The target is 5-hydroxyisourate hydrolase from Candidatus Kentron sp. LFY.

Target sequence: MMNISVHILDMADGRGATEVPIRLEREISPGQSIVVFVGITLPDGRRMDLLPKKAPMGIYRMIIDSGAYFARRDIVARFPRILITFRADQDVNYHLPVYIGPHAFQTYRGS

Starting antibody Fv, numbered sequentially along each chain: VH: QVQLKESGPGLVAPSQSLSITCTVSGFSLTRYEVNWVRQPPGKGLEWLGMIFFGGTASYNSALKSRLSISKDNSKSQVFLKMNSLHTDDTARYYCARKDKQDLEYWGQGTTLTVSS VL: DIQMTQSPASLSASVGETVTITCRASGNIGAVLAWYQQKQGKSPQLLVYYVSYLADGVPSRFSGSGSGTQYSLKINSLQPEDFGSYYCQHVSYDSMTFGGGTKLEIK

Folding the sequences together gives this model.
Amino acid sequence: MMNISVHILDMADGRGATEVPIRLEREISPGQSIVVFVGITLPDGRRMDLLPKKAPMGIYRMIIDSGAYFARRDIVARFPRILITFRADQDVNYHLPVYIGPHAFQTYRGS
Amino acid sequence: QVQLKESGPGLVAPSQSLSITCTVSGFSLTRYEVNWVRQPPGKGLEWLGMIFFGGTASYNSALKSRLSISKDNSKSQVFLKMNSLHTDDTARYYCARKDKQDLEYWGQGTTLTVSS
Amino acid sequence: DIQMTQSPASLSASVGETVTITCRASGNIGAVLAWYQQKQGKSPQLLVYYVSYLADGVPSRFSGSGSGTQYSLKINSLQPEDFGSYYCQHVSYDSMTFGGGTKLEIK
Repeated sequence: MMNISVHILDMADGRGATEVPIRLEREISPGQSIVVFVGITLPDGRRMDLLPKKAPMGIYRMIIDSGAYFARRDIVARFPRILITFRADQDVNYHLPVYIGPHAFQTYRGS
Repeated sequence: QVQLKESGPGLVAPSQSLSITCTVSGFSLTRYEVNWVRQPPGKGLEWLGMIFFGGTASYNSALKSRLSISKDNSKSQVFLKMNSLHTDDTARYYCARKDKQDLEYWGQGTTLTVSS
Repeated sequence: DIQMTQSPASLSASVGETVTITCRASGNIGAVLAWYQQKQGKSPQLLVYYVSYLADGVPSRFSGSGSGTQYSLKINSLQPEDFGSYYCQHVSYDSMTFGGGTKLEIK
């Protein structure tokens, strides 16, 4: 079944970014979206199965509160929030790997 | 089987402190968040707070100054402490495991009466 | 903080009737809304999640709907075992908010 997972890694050491606040939204029309998941990453920086079974295919947005993560470390992040829009249009799991640092971030197509 | 069970003192005098223990089984406290909810007699559900995977807690803002939530992962126990009790704190106290967005597993609850 | 306003506070209905309970959020909450059923003397039980998905074992006579700030729980063909209290709930990453509850009494 289609689903979404995320793995957030700290660029400084390549380890999981723990307890990063995340929000997942689904676009329902141009300029309109709904929140479908809120939570934090696990100690290893992962969060799996963000959607219920039979969730709609479409365009999704991952919102990552990188600022909150770095603020706990007394670091002011240049990118306080990271928004990643992607298509989930096949019956597969969409894994979203994200490296975060105070002055950069990177994502690419996972599985 | 996922199970949660609350245990507490039953009766406490005003101005004293409450300590309730939630003992869990069938899952690891390092993988799931546990929430505390209370219900005064004849009234609705009130969320008190939660403890995250890593041991950080978050609290109902109206009660934050009086609440403390902690856990012992090796004993599979979550602790709720509340100071400066008043009679309005009389309620049934539940612990519950959050599954994704929702509280799918609840304890049976334990009743606290705050009375002179 | 999101506040949840639930109505009615109490409701009486006969077996076989259809009832609707509503919940209004103070801001847009999307799909992050659940409904719980609490029978007298028991712990709450998850009934509906993600607005409209039934928890395992919940009869199909229950249905949830809504979007934005307005949400409903509908019970078709009410049964004797459906009496009790119902609560809507919104969650954020670090907090939860319950509606005030609806007591459903069967005539």

All structures and outcomes described here come from computation, not from experiment.

The first step mutates VH phenylalanine 53 to isoleucine and VL tyrosine 93 to tryptophan, and the modelled interface deteriorates. In CDR-H2, the phenylalanine lies across target Ile40, Thr41, Leu42 and Pro43, whereas the shorter isoleucine reaches only Leu42 and Pro43. In CDR-L3, tryptophan covers the same target residues as tyrosine (Pro21, Gly39 and Ile40), so its larger ring finds no new partner. The starting antibody remains the working design.

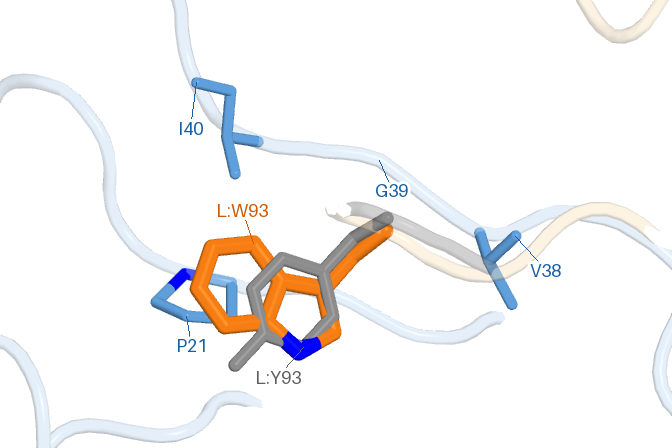
VL tyrosine 93 to tryptophan near target Pro21, Gly39 and Ile40, with the old side chain gray, the new one orange and the target blue. Dashes in these pictures mark polar contacts in a single prediction; a bond that most other predictions lack is treated as absent in the text.

Mutating VH glutamine 101 to valine and VL serine 92 to phenylalanine gives a predicted loss. In CDR-H3, the glutamine amide hydrogen-bonds to the backbone of target Val38. Valine rests against the strand from Val36 to Val38 but has no polar group to make that bond, while the phenylalanine, like the serine, only grazes Val38. The pose shifts, and VL Ala31 loses its backbone pairing with target Val35. Neither mutation is kept.

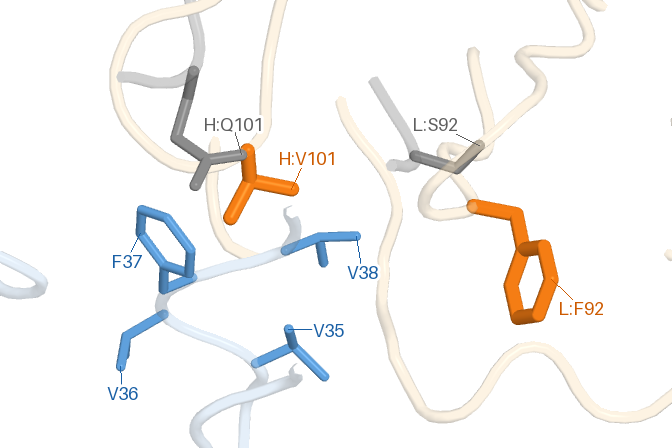
VH glutamine 101 to valine and VL serine 92 to phenylalanine, beside target Val35 to Val38.

With VH glycine 54 to glutamate and VH glutamine 101 to arginine, the antibody is expected to be a much weaker binder. No reliable pose emerges, so any explanation is tentative. The glycine backbone normally bonds to target Glu19, which might repel a glutamate, and arginine may be too long for the space beside target Phe37 and Val38. The pair is dropped.

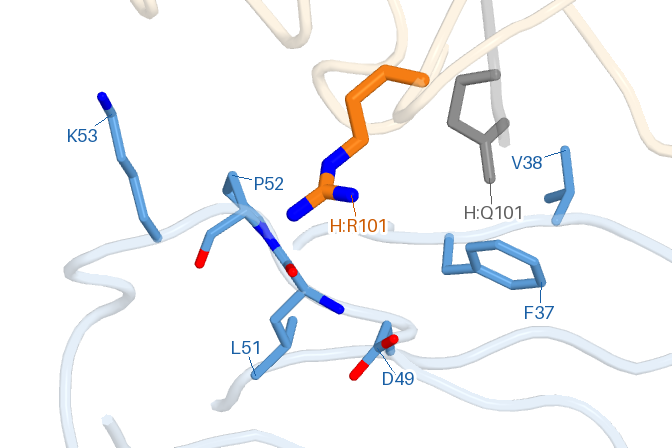
VH glutamine 101 to arginine, overlaid on the earlier pose near target Phe37, Val38 and Asp49.

VH threonine 56 to serine, together with VL tyrosine 93 to valine, is predicted to be advantageous. The CDR-H2 threonine hardly meets target Glu19, but serine forms a hydrogen bond with it, perhaps because its hydroxyl turns more freely without the neighbouring methyl group. Valine gives up target Ile40 and retains Pro21 and Gly39, suggesting that this patch needs no aromatic ring. Both mutations enter the working design.

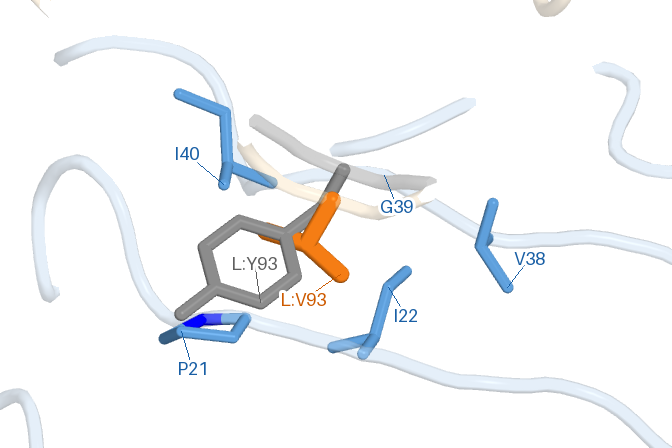
VL tyrosine 93 to valine, facing target Pro21, Gly39 and Ile40.

The next step takes VH phenylalanine 53 to asparagine and VL serine 92 to tryptophan, for a large predicted loss. Of the ring's largely nonpolar partners, asparagine keeps only target Pro43, and its amide finds no hydrogen bond. The tryptophan spreads over target Arg23, Val35 and Val38, but this added surface does not rescue the pair, which is discarded.

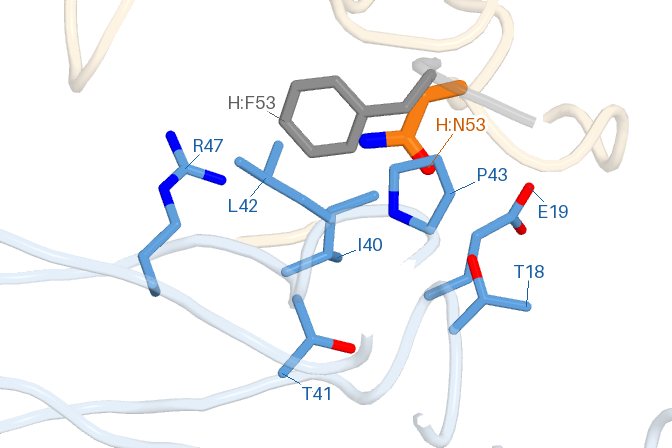
VH phenylalanine 53 to asparagine, beside target Ile40 to Pro43.

When VH phenylalanine 53 goes to leucine and VL valine 32 to leucine, the modelled interface deteriorates. Like isoleucine before it, VH Leu53 holds target Leu42 and Pro43 but lets go of Ile40 and Thr41. In CDR-L1, the longer side chain extends from target Val35 to Val36 and Val38. A medium-sized residue at VH 53 may keep some of the ring's bulk without its reach. The working design is unchanged.

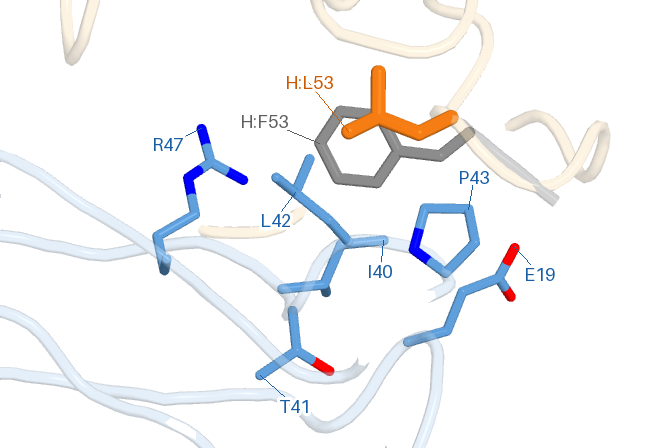
VH phenylalanine 53 to leucine, with target Ile40, Thr41, Leu42 and Pro43.

VH lysine 100 to arginine and VH glutamine 101 to asparagine yield a predicted gain. In the working design, the lysine is hydrogen-bonded to target Arg47 and Asp49. Arginine instead lies against target Phe37, Leu50 and Leu51, where its long chain and flat guanidinium group can plausibly cover nonpolar surface. Asparagine loses glutamine's bond to the target Val36 backbone but preserves the one to Val38, along with the Phe37 contact. Both CDR-H3 mutations are carried forward.

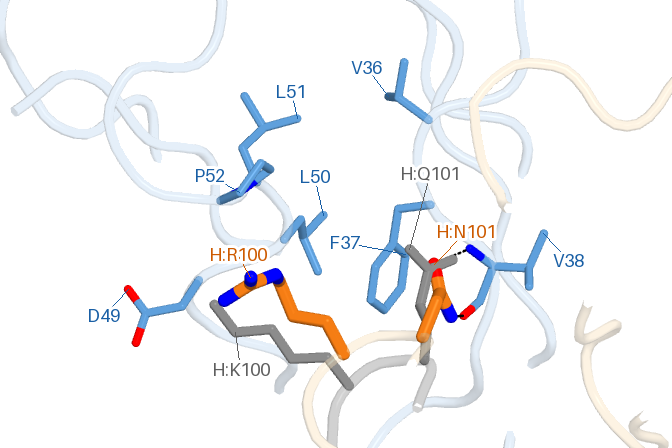
VH lysine 100 to arginine and glutamine 101 to asparagine, among target Phe37, Val38, Leu50 and Leu51.

The combination of VH phenylalanine 53 to alanine and VL valine 93 to proline is predicted to be tolerated, with no clear change. Alanine touches only target Pro43, and proline trades target Pro21 and Gly39 for Val38. Meanwhile, VH Arg31 in CDR-H1 gains a salt bridge to target Asp44, and VH Ser56 adds a backbone bond to Glu19. A very small residue at VH 53 may let these loops settle closer, offsetting the lost packing. The pair is not adopted.

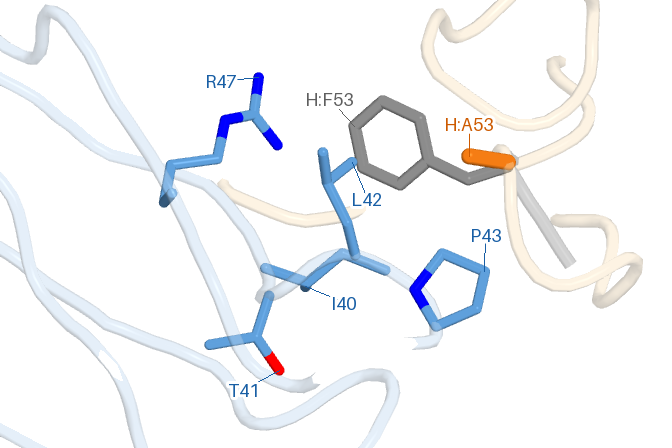
VH phenylalanine 53 to alanine, near target Leu42 and Pro43.

Changing VH arginine 100 to methionine and VL valine 93 to phenylalanine is predicted to be severely damaging. Methionine leaves target Phe37, Leu50 and Leu51 and meets only Pro52, so hydrophobicity alone does not appear to secure this site. The phenylalanine regains target Ile40, yet the restored aromatic contact cannot save the variant. The arginine and valine stay.

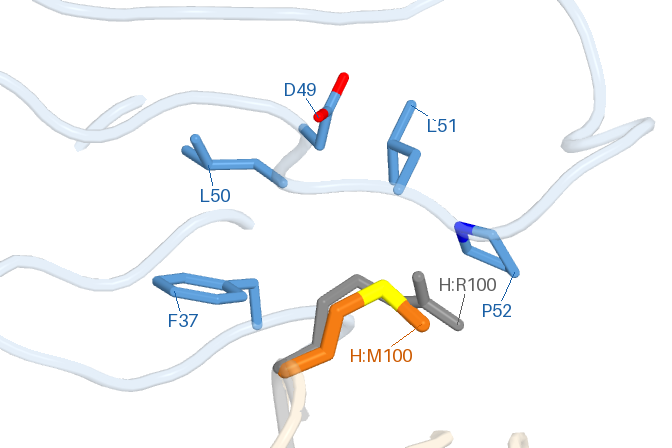
VH arginine 100 to methionine, with target Phe37, Leu50, Leu51 and Pro52.

A much weaker binder is expected from VH arginine 31 to leucine with VH asparagine 101 to valine. The complex cannot be modelled with confidence. The arginine had rested on target Leu42, and the asparagine had bonded to the Val38 backbone. Valine at VH 101 has now appeared in two unfavorable pairs, which suggests that this strand prefers a hydrogen-bonding partner. Both mutations are set aside.

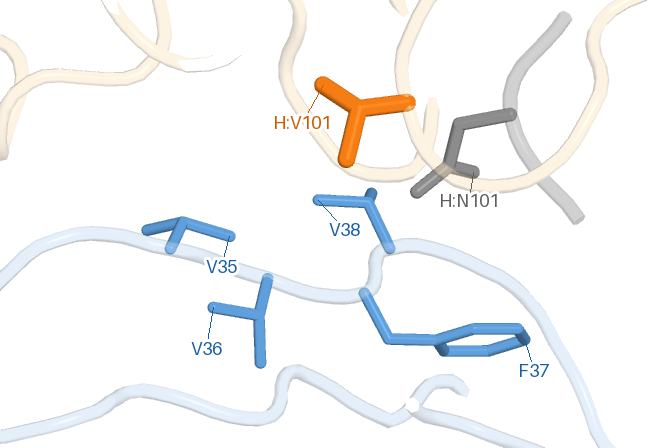
VH asparagine 101 to valine, beside target Val36, Phe37 and Val38.

With VH phenylalanine 53 to glycine and VH lysine 98 to arginine, the modelled interface improves. Glycine only brushes target Pro43, but the bonds seen with alanine return: VH Arg31 to target Asp44, and the VH Ser56 backbone to Glu19. In CDR-H3, where lysine had no stable partner, arginine reaches the target Val38 backbone, despite approaching the positive charge of target Arg47. VH Asn101 also exchanges its Phe37 contact for a bond to the Val36 backbone. Polar bonds seem to more than replace the lost packing, and both mutations join the working design.

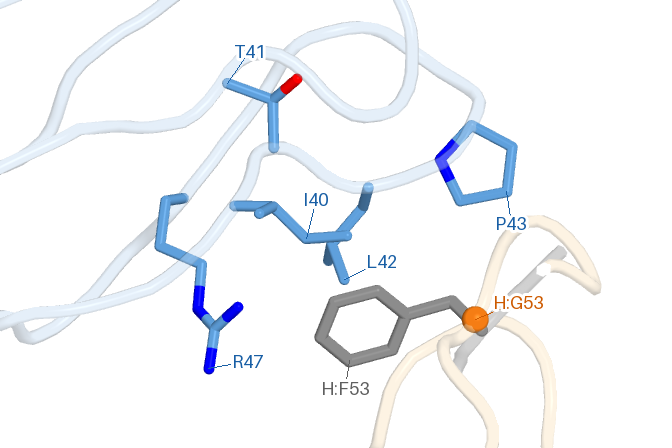
VH phenylalanine 53 to glycine, next to target Ile40 to Pro43.

VL tyrosine 50 to tryptophan and VL serine 92 to arginine bring no appreciable predicted change. In CDR-L2, tryptophan keeps tyrosine's contacts with target Val36 and Pro52, adds Pro56 and bonds to the Val36 backbone. However, VH Asn101 loses its own bond to that backbone, so one bond may simply replace another. The arginine remains at the margin of target Val38. The working design stands.

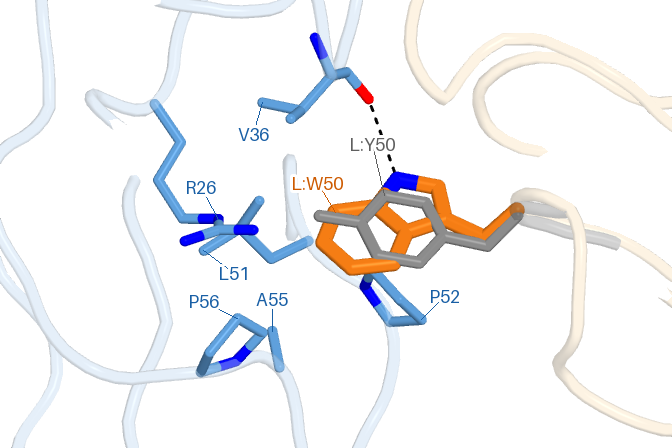
VL tyrosine 50 to tryptophan, among target Val36, Pro52 and Pro56.

A large predicted loss follows VH serine 56 to lysine and VL alanine 31 to proline. Although opposite in charge to target Glu19, lysine scarcely reaches it and forfeits serine's side-chain and backbone bonds. In CDR-L1, proline sits against target Ile34, Val35 and Val36, but the backbone pairing with Val35 disappears, consistent with proline's lack of an amide hydrogen. Neither is retained.

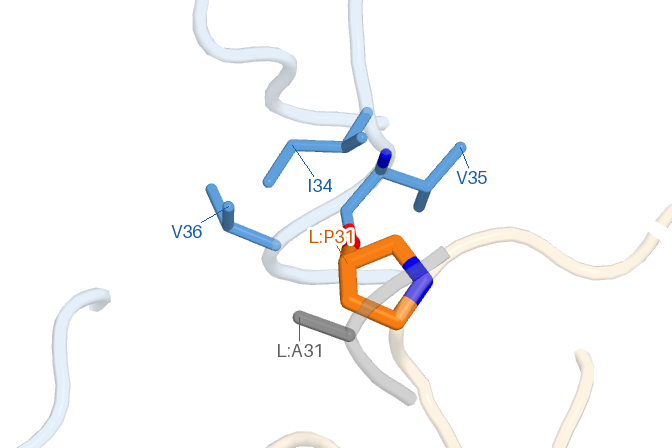
VL alanine 31 to proline, against target Ile34, Val35 and Val36.

Mutating VH glycine 53 to arginine and VH arginine 98 to tyrosine is predicted to be highly damaging. No dependable pose is obtained, leaving the cause uncertain. Arginine may crowd the approach to target Pro43, and tyrosine may be unable to reproduce the bond from VH Arg98 to the target Val38 backbone. This pair is also left behind.

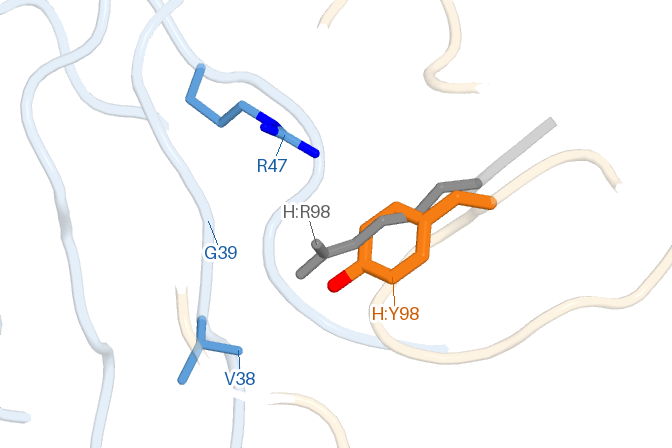
VH arginine 98 to tyrosine, near target Val38, Gly39 and Arg47.

After VL glycine 30 to alanine and VL tyrosine 53 to leucine, the modelled interface deteriorates sharply. Leucine still meets target Pro52 but lacks the hydroxyl with which the CDR-L2 tyrosine can bond to the Lys54 backbone. Alanine contacts target Val35 more fully than glycine, yet neighbouring VL Ala31 loses its pairing with that residue, perhaps because the added methyl displaces CDR-L1. A new salt bridge from VL Asp56 to target Lys53 does not compensate, and the mutations are dropped.

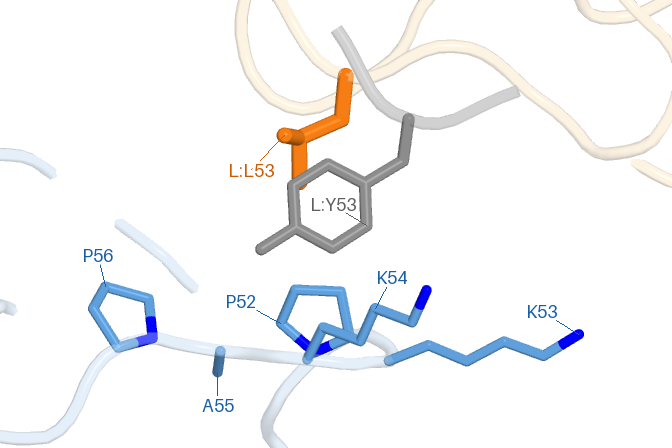
VL tyrosine 53 to leucine, beside target Pro52, Lys53 and Lys54.

Returning VH glycine 53 to phenylalanine, along with VL serine 92 to methionine, is expected to give a far weaker binder. The ring recovers target Ile40 through Pro43, but the VH Arg31 salt bridge to Asp44 and the VH Ser56 backbone bond to Glu19 both vanish. Methionine only skims target Val38. This supports the inference that bulk at VH 53 excludes those polar bonds, although methionine may share in the loss. The glycine and serine remain.

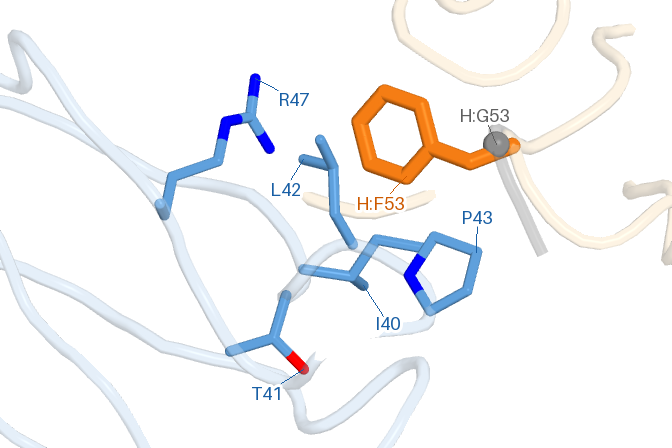
VH glycine 53 to phenylalanine, over target Ile40, Thr41, Leu42 and Pro43.

VH arginine 31 to glutamate and VH arginine 100 to lysine are predicted to be tolerated, without net gain. Glutamate loses the salt bridge to target Asp44 and makes little contact with Leu42. Lysine keeps target Phe37, Leu50 and Leu51, adds Pro52 and bonds to the Asp49 backbone. The effects may cancel, or the salt bridge may contribute only modestly. The pair is not taken up.

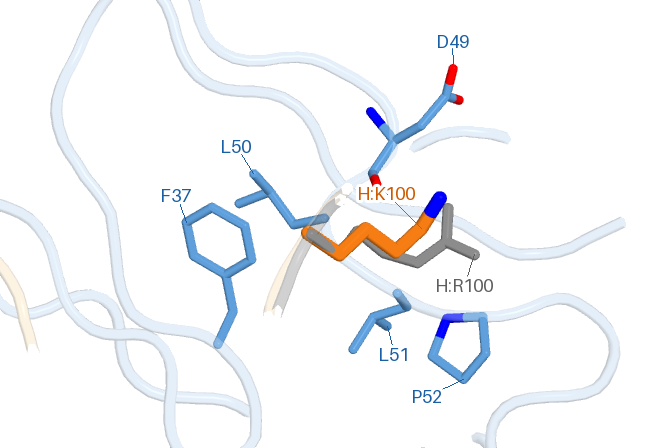
VH arginine 100 to lysine, with target Phe37 and Asp49 to Pro52.

The best design overall therefore carries VH Gly53, Ser56, Arg98, Arg100 and Asn101, together with VL Val93. Its interface is modelled with confidence, and it is expected to be a much stronger binder than the starting antibody.

Its sequence is: VH: QVQLKESGPGLVAPSQSLSITCTVSGFSLTRYEVNWVRQPPGKGLEWLGMIFGGGSASYNSALKSRLSISKDNSKSQVFLKMNSLHTDDTARYYCARRDRNDLEYWGQGTTLTVSS VL: DIQMTQSPASLSASVGETVTITCRASGNIGAVLAWYQQKQGKSPQLLVYYVSYLADGVPSRFSGSGSGTQYSLKINSLQPEDFGSYYCQHVSVDSMTFGGGTKLEIK

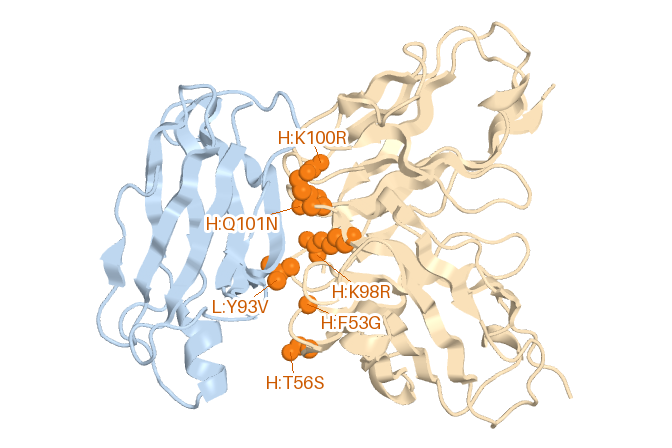
The final complex, with the target pale blue, the antibody pale orange and the side chains that differ from the start as orange spheres.

Because mutations were made in pairs, individual preferences remain inferences. The predictions favor a binder that hydrogen-bonds to the target backbone from Val35 to Val38, using the VL Ala31 main chain, a short amide at VH 101 and arginine at VH 98. They favor a long basic side chain at VH 100 against target Phe37, Leu50 and Leu51, aromatics at VL 50 and 53 around Pro52, and a compact nonpolar residue at VL 93 on Pro21. Serine at VH 56 suits target Glu19, and VH Glu33 pairs with Arg47 as it did at the start. Glycine at VH 53 appears to leave room for the bonds to Glu19 and Asp44.

The predictions argue against restoring bulk at VH 53, placing valine at VH 101, or disturbing the CDR-L1 backbone at VL 30 and 31. Larger residues at VL 92 never accompany a gain. On this target, the models tend to favor well-placed hydrogen bonds over additional hydrophobic bulk.